Researcher: An isoleucine on one of the target's helices lies right against the nanobody, beside a loop rich in polar residues. The target is an iron-sulfur cluster biosynthesis family protein from Anaerobacillus, possibly just one domain of it.

Target sequence: MQITFSIDAQNYLNGLINKDEIFVLFYDTEDCGCAVNGIPLLNIELESSKGDLVKIDTNAFELYMFKKDMIFFDDDMRIHYENNQLRLSSDFQIYTPNLAVRRMERH

Starting nanobody: EVQLVESGGGLVQAGGSLRLSCAASGSLPGIRNMGWYRQAPGKQRVVVASIDSGGTTDYSNSVKGRFTISRDNAKNTVYLQMNSLKPEDTAVYYCWLKKRSGTTYWGQGTQVTVSS

Backbone model:
């Protein structure tokens, strides 16, 4: 599994992330187990939070995922910056034209 | 260990061209991608161009159509052809190389100055 960031996405996200932080690609599903209702999110988390997460190969950032979330995504993905928004896609589908970026605290 | 050596910077008139070179040496297997970033005085670094191991290129919107990145696989060298240069292209240009292991290496930089 790998994620390629466009240069404009890299320059945008470099303005948001701090040195001690990582990205986590999160797939938010309802408790009903309805995978088709999931929403991908890009969380900014502390590097110290990476312990249980799976490291994803990227051309730019340190990026991680929960192992359980990986099944919702294709093996080769792209994050582009278009129309002042991040777009997450693969060759087979557009996951979202507006990938939200949030800074999350985890307990 | 990877070493990166940039060359080709200099002073050029607006509308002119320069070609930057970045030669990579050392422990080269496992290259993910290479590219260029620049830093102008008092500004943050910006990534301007990249090329991956399969030859796929990308550019920032500010340089599309003017800059072309290319790679000579036999020499482990990346080039940045910069055409139609503008005063705002004035910066120190740094080559970078990312390994699939996640390690990133940077060169010492080469100055590009575009006079009006």

With each chain numbered sequentially, how do they meet?

Modeller: Every structure and binding outcome here comes from computation, not experiment. The isoleucine is the target's I7, contacted by the binder's framework V47 and CDR2 D58. The binder's V47 and N61 also hydrogen-bond to the target's N11 and D8, respectively. The target's loop around D57, N59 and A60 meets the binder's R32 and N33 in CDR1, and K98 and R100 in CDR3.

Researcher: What does the edit D58L do in the binder's CDR2?

Modeller: The mutant ties with the parent in silico and is not kept. Leucine still rests against the target's I7 but cannot hydrogen-bond to its backbone as aspartate does. New contacts, including the binder's S60 against I7, may compensate.

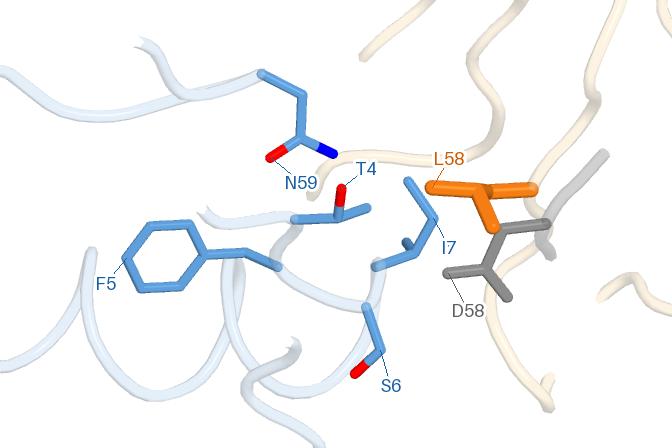
D58L near the target's S6 and I7, with the old side chain gray, the new one orange and target residues blue. The close-ups each come from a single predicted structure, whose polar contacts are dashed; the description keeps to bonds found in a majority of the models.

Researcher: And D58F?

Modeller: It underperforms badly in silico, with no reliable placement on the target. Phenylalanine cannot make the hydrogen bond either, but since leucine is tolerated, the ring's bulk beside the target's I7 is the likelier problem.

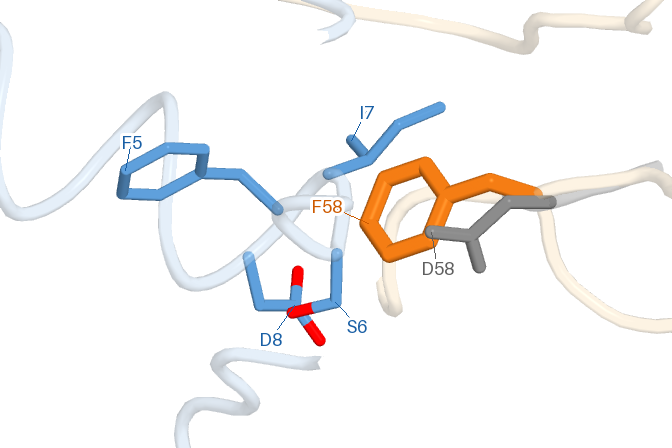
D58F laid onto the parent's pose, near the target's S6, I7 and D8.

Researcher: What about R32I with N33L in CDR1?

Modeller: The pair underperforms in silico, and its binding position is uncertain. These hydrocarbon side chains can make neither R32's salt bridge to the target's D57 nor N33's hydrogen bond to the target's N59 backbone. Either edit could be responsible.

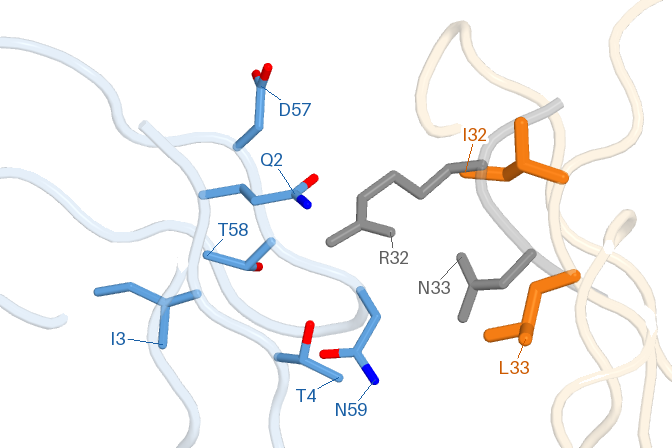
R32I and N33L near the target's D57, T58 and N59.

Researcher: How does K98R fare in CDR3?

Modeller: This mutant outperforms the parent in silico and takes its place. Lysine hydrogen-bonds to the backbone of the target's A60. Arginine bonds to the backbone of the target's T58 and F61, while still lying against N59 and A60. Its broad guanidinium group can donate hydrogen bonds in several directions, which probably suits this loop's backbone oxygens.

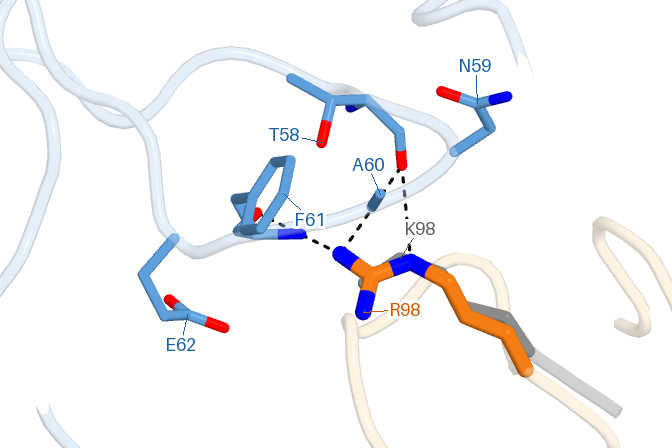
K98R beside the target's T58, N59, A60, F61 and E62.

Researcher: What happens with P29S in CDR1?

Modeller: It is level with the parent in silico, so proline stays. Neither residue makes a lasting contact with the target, and proline's rigidity seems to matter little here.

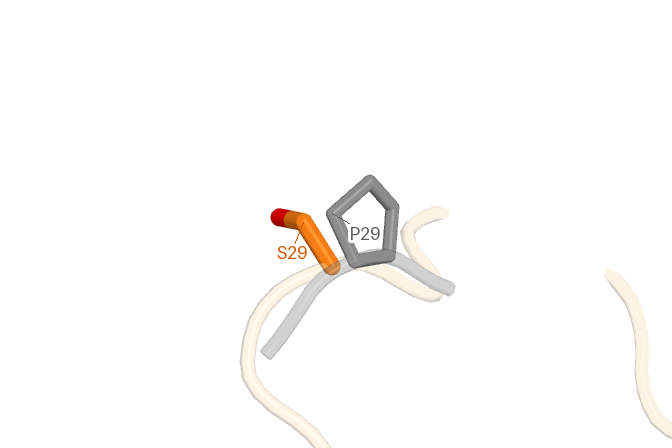
P29S, with no target residue close enough to draw.

Researcher: And N33V in CDR1 together with Y59F in CDR2?

Modeller: Together they outperform the parent in silico, and both carry forward. Valine trades asparagine's hydrogen bond to the target's N59 backbone for nonpolar contact with that residue. The binder's position 59 only grazes the target's I7, with either ring. Elsewhere, the binder's R98 gains a salt bridge to the target's E62, while R32 loses a hydrogen bond to the target's T58. Compact valine may help the loops settle, but the edits cannot be credited separately.

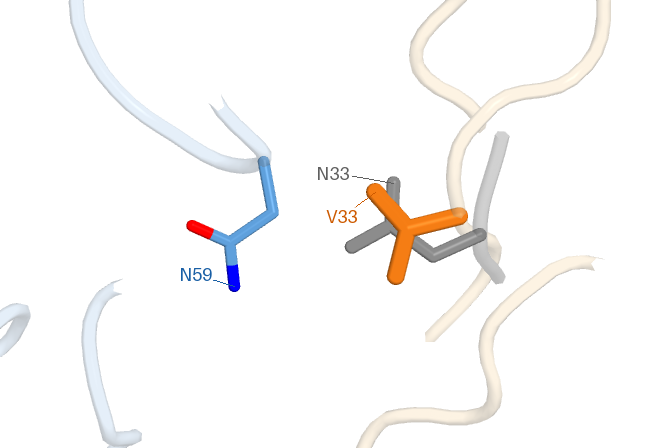
N33V beside the target's N59.

Researcher: What do F59Q in CDR2 and R98S and R100N in CDR3 do?

Modeller: In silico the mutant underperforms by a wide margin, and no convincing complex emerges. The binder's F59 and R100 only brush the target, whereas R98 bonds to the target's T58, A60 and F61 backbone and pairs with E62. Short, neutral serine could hardly replace that, making R98S the leading suspect, though it is not isolated.

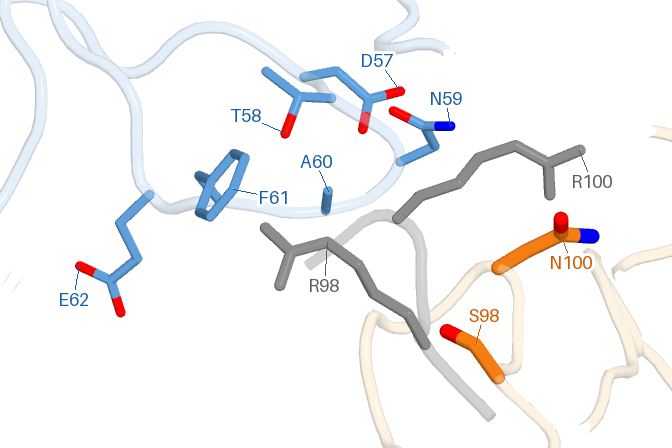
R98S and R100N near the target's loop from D57 to E62.

Researcher: How about F59M with the CDR3 edits W96F and G102L?

Modeller: The result is a draw in silico, and the parent stays. Methionine still skims the target's I7, and phenylalanine loses tryptophan's faint contact with the target's N59. Leucine lies against the target's A60, F61 and E62, adding surface that glycine lacks. However, the binder's V33 and R98 lose their close fit against N59, so gains and losses may cancel.

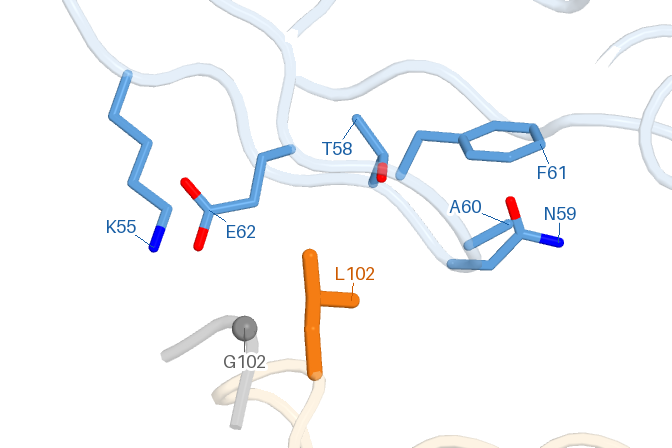
G102L near the target's A60, F61 and E62.

Researcher: What about R32H alone in CDR1?

Modeller: It matches the parent in silico and is not adopted. Histidine keeps contact with the target's N59 but gives up arginine's hydrogen bond to T4 and salt bridge to D57. Those bonds appear dispensable, perhaps because water competes for them.

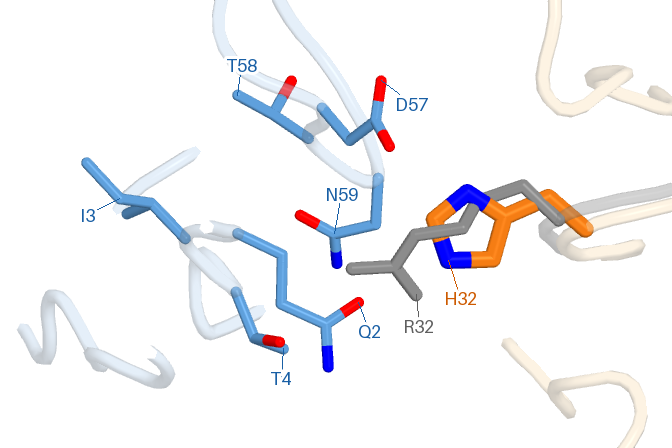
R32H near the target's T4, D57 and N59.

Researcher: And S50P with D58N, both in CDR2?

Modeller: This pair underperforms heavily in silico and finds no dependable binding position. The binder's S50 is at the fringe of the target's I7, but proline could distort the backbone there. Asparagine keeps aspartate's shape while changing its charge and its hydrogen-bonding options toward I7. The two effects cannot be untangled.

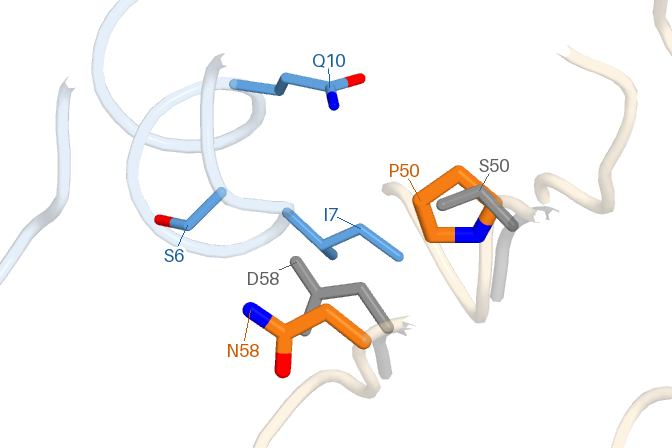
D58N and S50P laid onto the parent's pose, near the target's S6, I7 and Q10.

Researcher: What does V33M do in CDR1?

Modeller: It underperforms sharply in silico. Methionine still contacts the target's N59, but the binder's R98 loses its salt bridge to E62, and the binder's S101 loses its backbone hydrogen bond to the target's K55. The longer side chain may nudge CDR3 out of position.

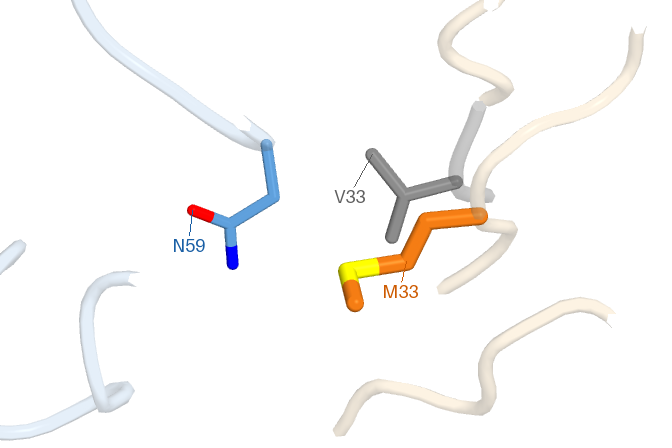
V33M beside the target's N59.

Researcher: How does D58S fare in CDR2?

Modeller: The mutant greatly underperforms the parent in silico, with no trustworthy pose. Serine can hydrogen-bond, but it may be too short to reach the target's I7 backbone and cover that residue as aspartate does.

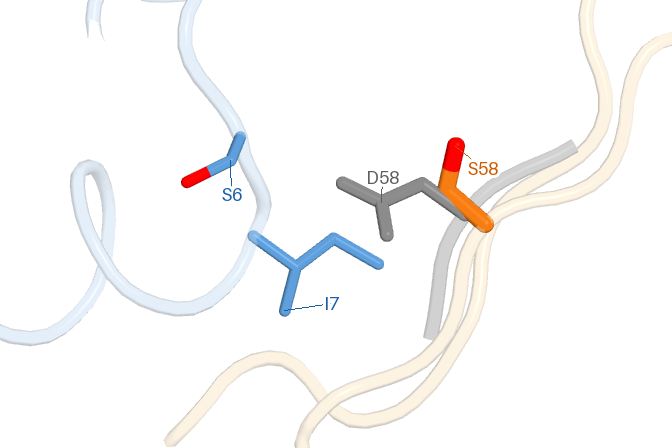
D58S near the target's S6 and I7.

Researcher: What about R32H in CDR1 with R100W and S101G in CDR3?

Modeller: This combination outperforms in silico and becomes the parent. Histidine loses arginine's bonds to the target's T4 and D57 and rests against T58 and N59. Tryptophan spreads its ring against the target's Q2 and D57, where R100 only grazed D57. Glycine keeps serine's backbone hydrogen bond to the target's K55 and adds one to D57, perhaps through greater flexibility. Since R32H alone is neutral, the gain probably involves the CDR3 edits, although their shares are unknown.

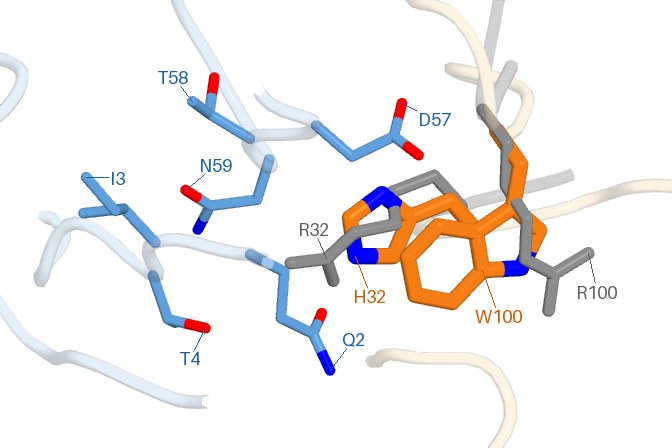
R32H and R100W near the target's Q2, D57, T58 and N59.

Researcher: And V33I, D58R and W100R, one in each CDR?

Modeller: They underperform severely in silico, leaving the binding position unresolved. The edits enlarge the residue against the target's N59, put a long, positive side chain beside I7, and remove the ring lying against Q2 and D57. Any of these could contribute.

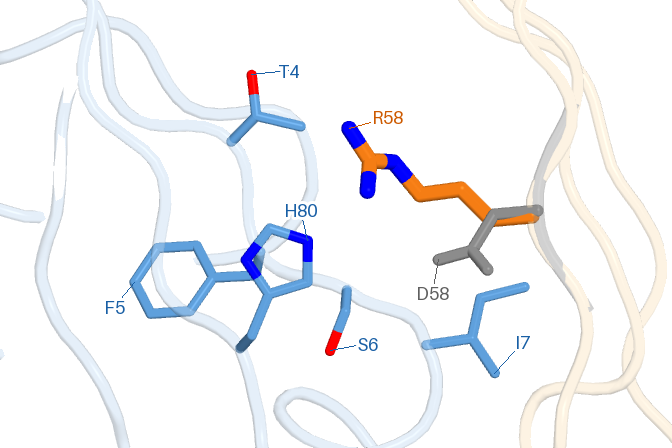
D58R laid onto the parent's pose, near the target's F5, S6 and I7.

Researcher: What happens with S50H in CDR2 plus R98W and G102L in CDR3?

Modeller: The mutant underperforms by a long way in silico and has no credible placement. Tryptophan cannot reproduce arginine's spread of hydrogen bonds to the target's loop or its salt bridge to E62. G102L is tolerated in an earlier combination, which points toward R98W, but histidine could also crowd the target's I7.

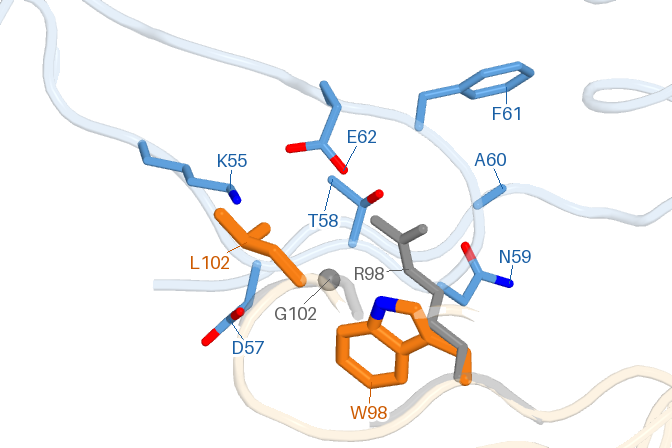
R98W and G102L laid onto the parent's pose, near the target's loop from D57 to E62.

Researcher: What does D58S do on the current parent?

Modeller: Again it underperforms markedly in silico. This time serine is modelled against the target's I7, but aspartate's hydrogen bond to the backbone is missing. Leucine also lacks that bond and ties on the starting design, so serine's smaller surface probably matters too.

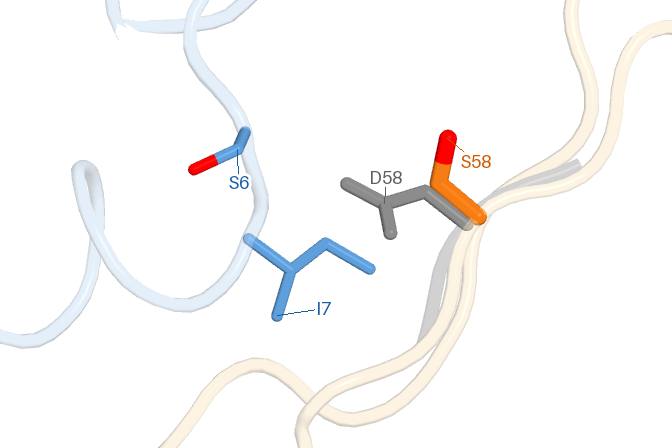
D58S beside the target's S6 and I7.

Researcher: How about G30N in CDR1?

Modeller: In silico it makes no real difference, and glycine stays. Neither residue engages the target steadily, so the added amide has no apparent partner there.

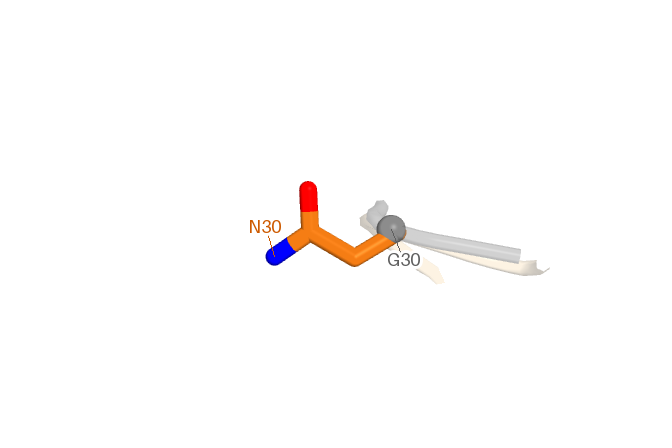
G30N, with no target residue near enough to draw.

Researcher: And D58E in CDR2?

Modeller: It underperforms the parent in silico. Glutamate keeps the charge, the contact with the target's I7 and the hydrogen bond to its backbone, and also touches S6. However, the binder's N61 loses its close fit against the target's D8. The extra methylene may shift the fit along the helix.

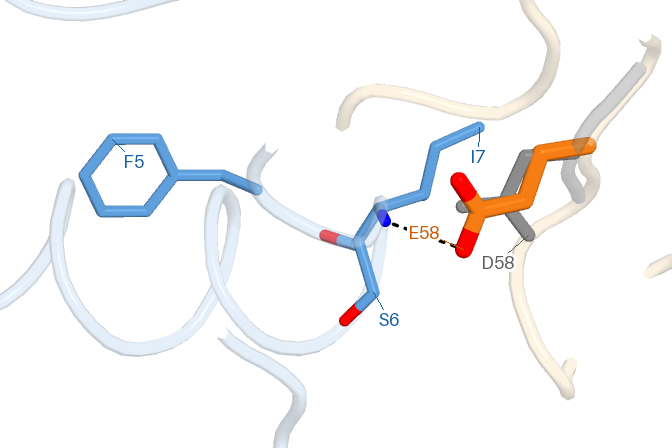
D58E near the target's F5, S6 and I7.

Researcher: Which design is best overall?

Modeller: The one carrying R32H, N33V, Y59F, K98R, R100W and S101G. It far outperforms the starting nanobody in silico, and its interface is predicted with confidence.

Final sequence: EVQLVESGGGLVQAGGSLRLSCAASGSLPGIHVMGWYRQAPGKQRVVVASIDSGGTTDFSNSVKGRFTISRDNAKNTVYLQMNSLKPEDTAVYYCWLRKWGGTTYWGQGTQVTVSS

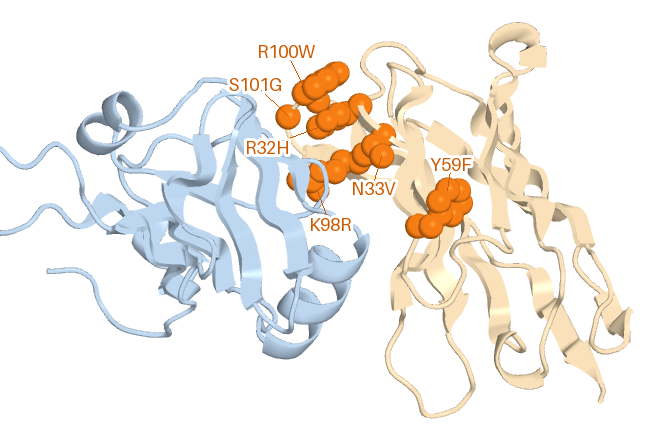
The final complex, with the target pale blue, the binder pale orange and side chains that differ from the start as orange spheres.

Researcher: What does this target want from a binder?

Modeller: The predictions favor holding both the helix and the loop. At the helix, the binder's V47 and N61, never varied here, contact the target's I7, N11 and D8. The binder's position 58 favors a medium-sized side chain against I7: aspartate, or leucine on the starting design.

At the loop, they favor arginine at the binder's position 98, bonding to the target's backbone and E62, and compact valine at 33 against the target's N59. They also favor the combination of histidine at 32, tryptophan at 100 against the target's Q2 and D57, and glycine at 101 for backbone bonds to K55 and D57. The binder's positions 29 and 30 tolerate the edits tried.

The predictions argue against serine, glutamate or phenylalanine at the binder's position 58 and methionine at 33. Replacing R98 also looks risky, although that evidence comes only from combined edits.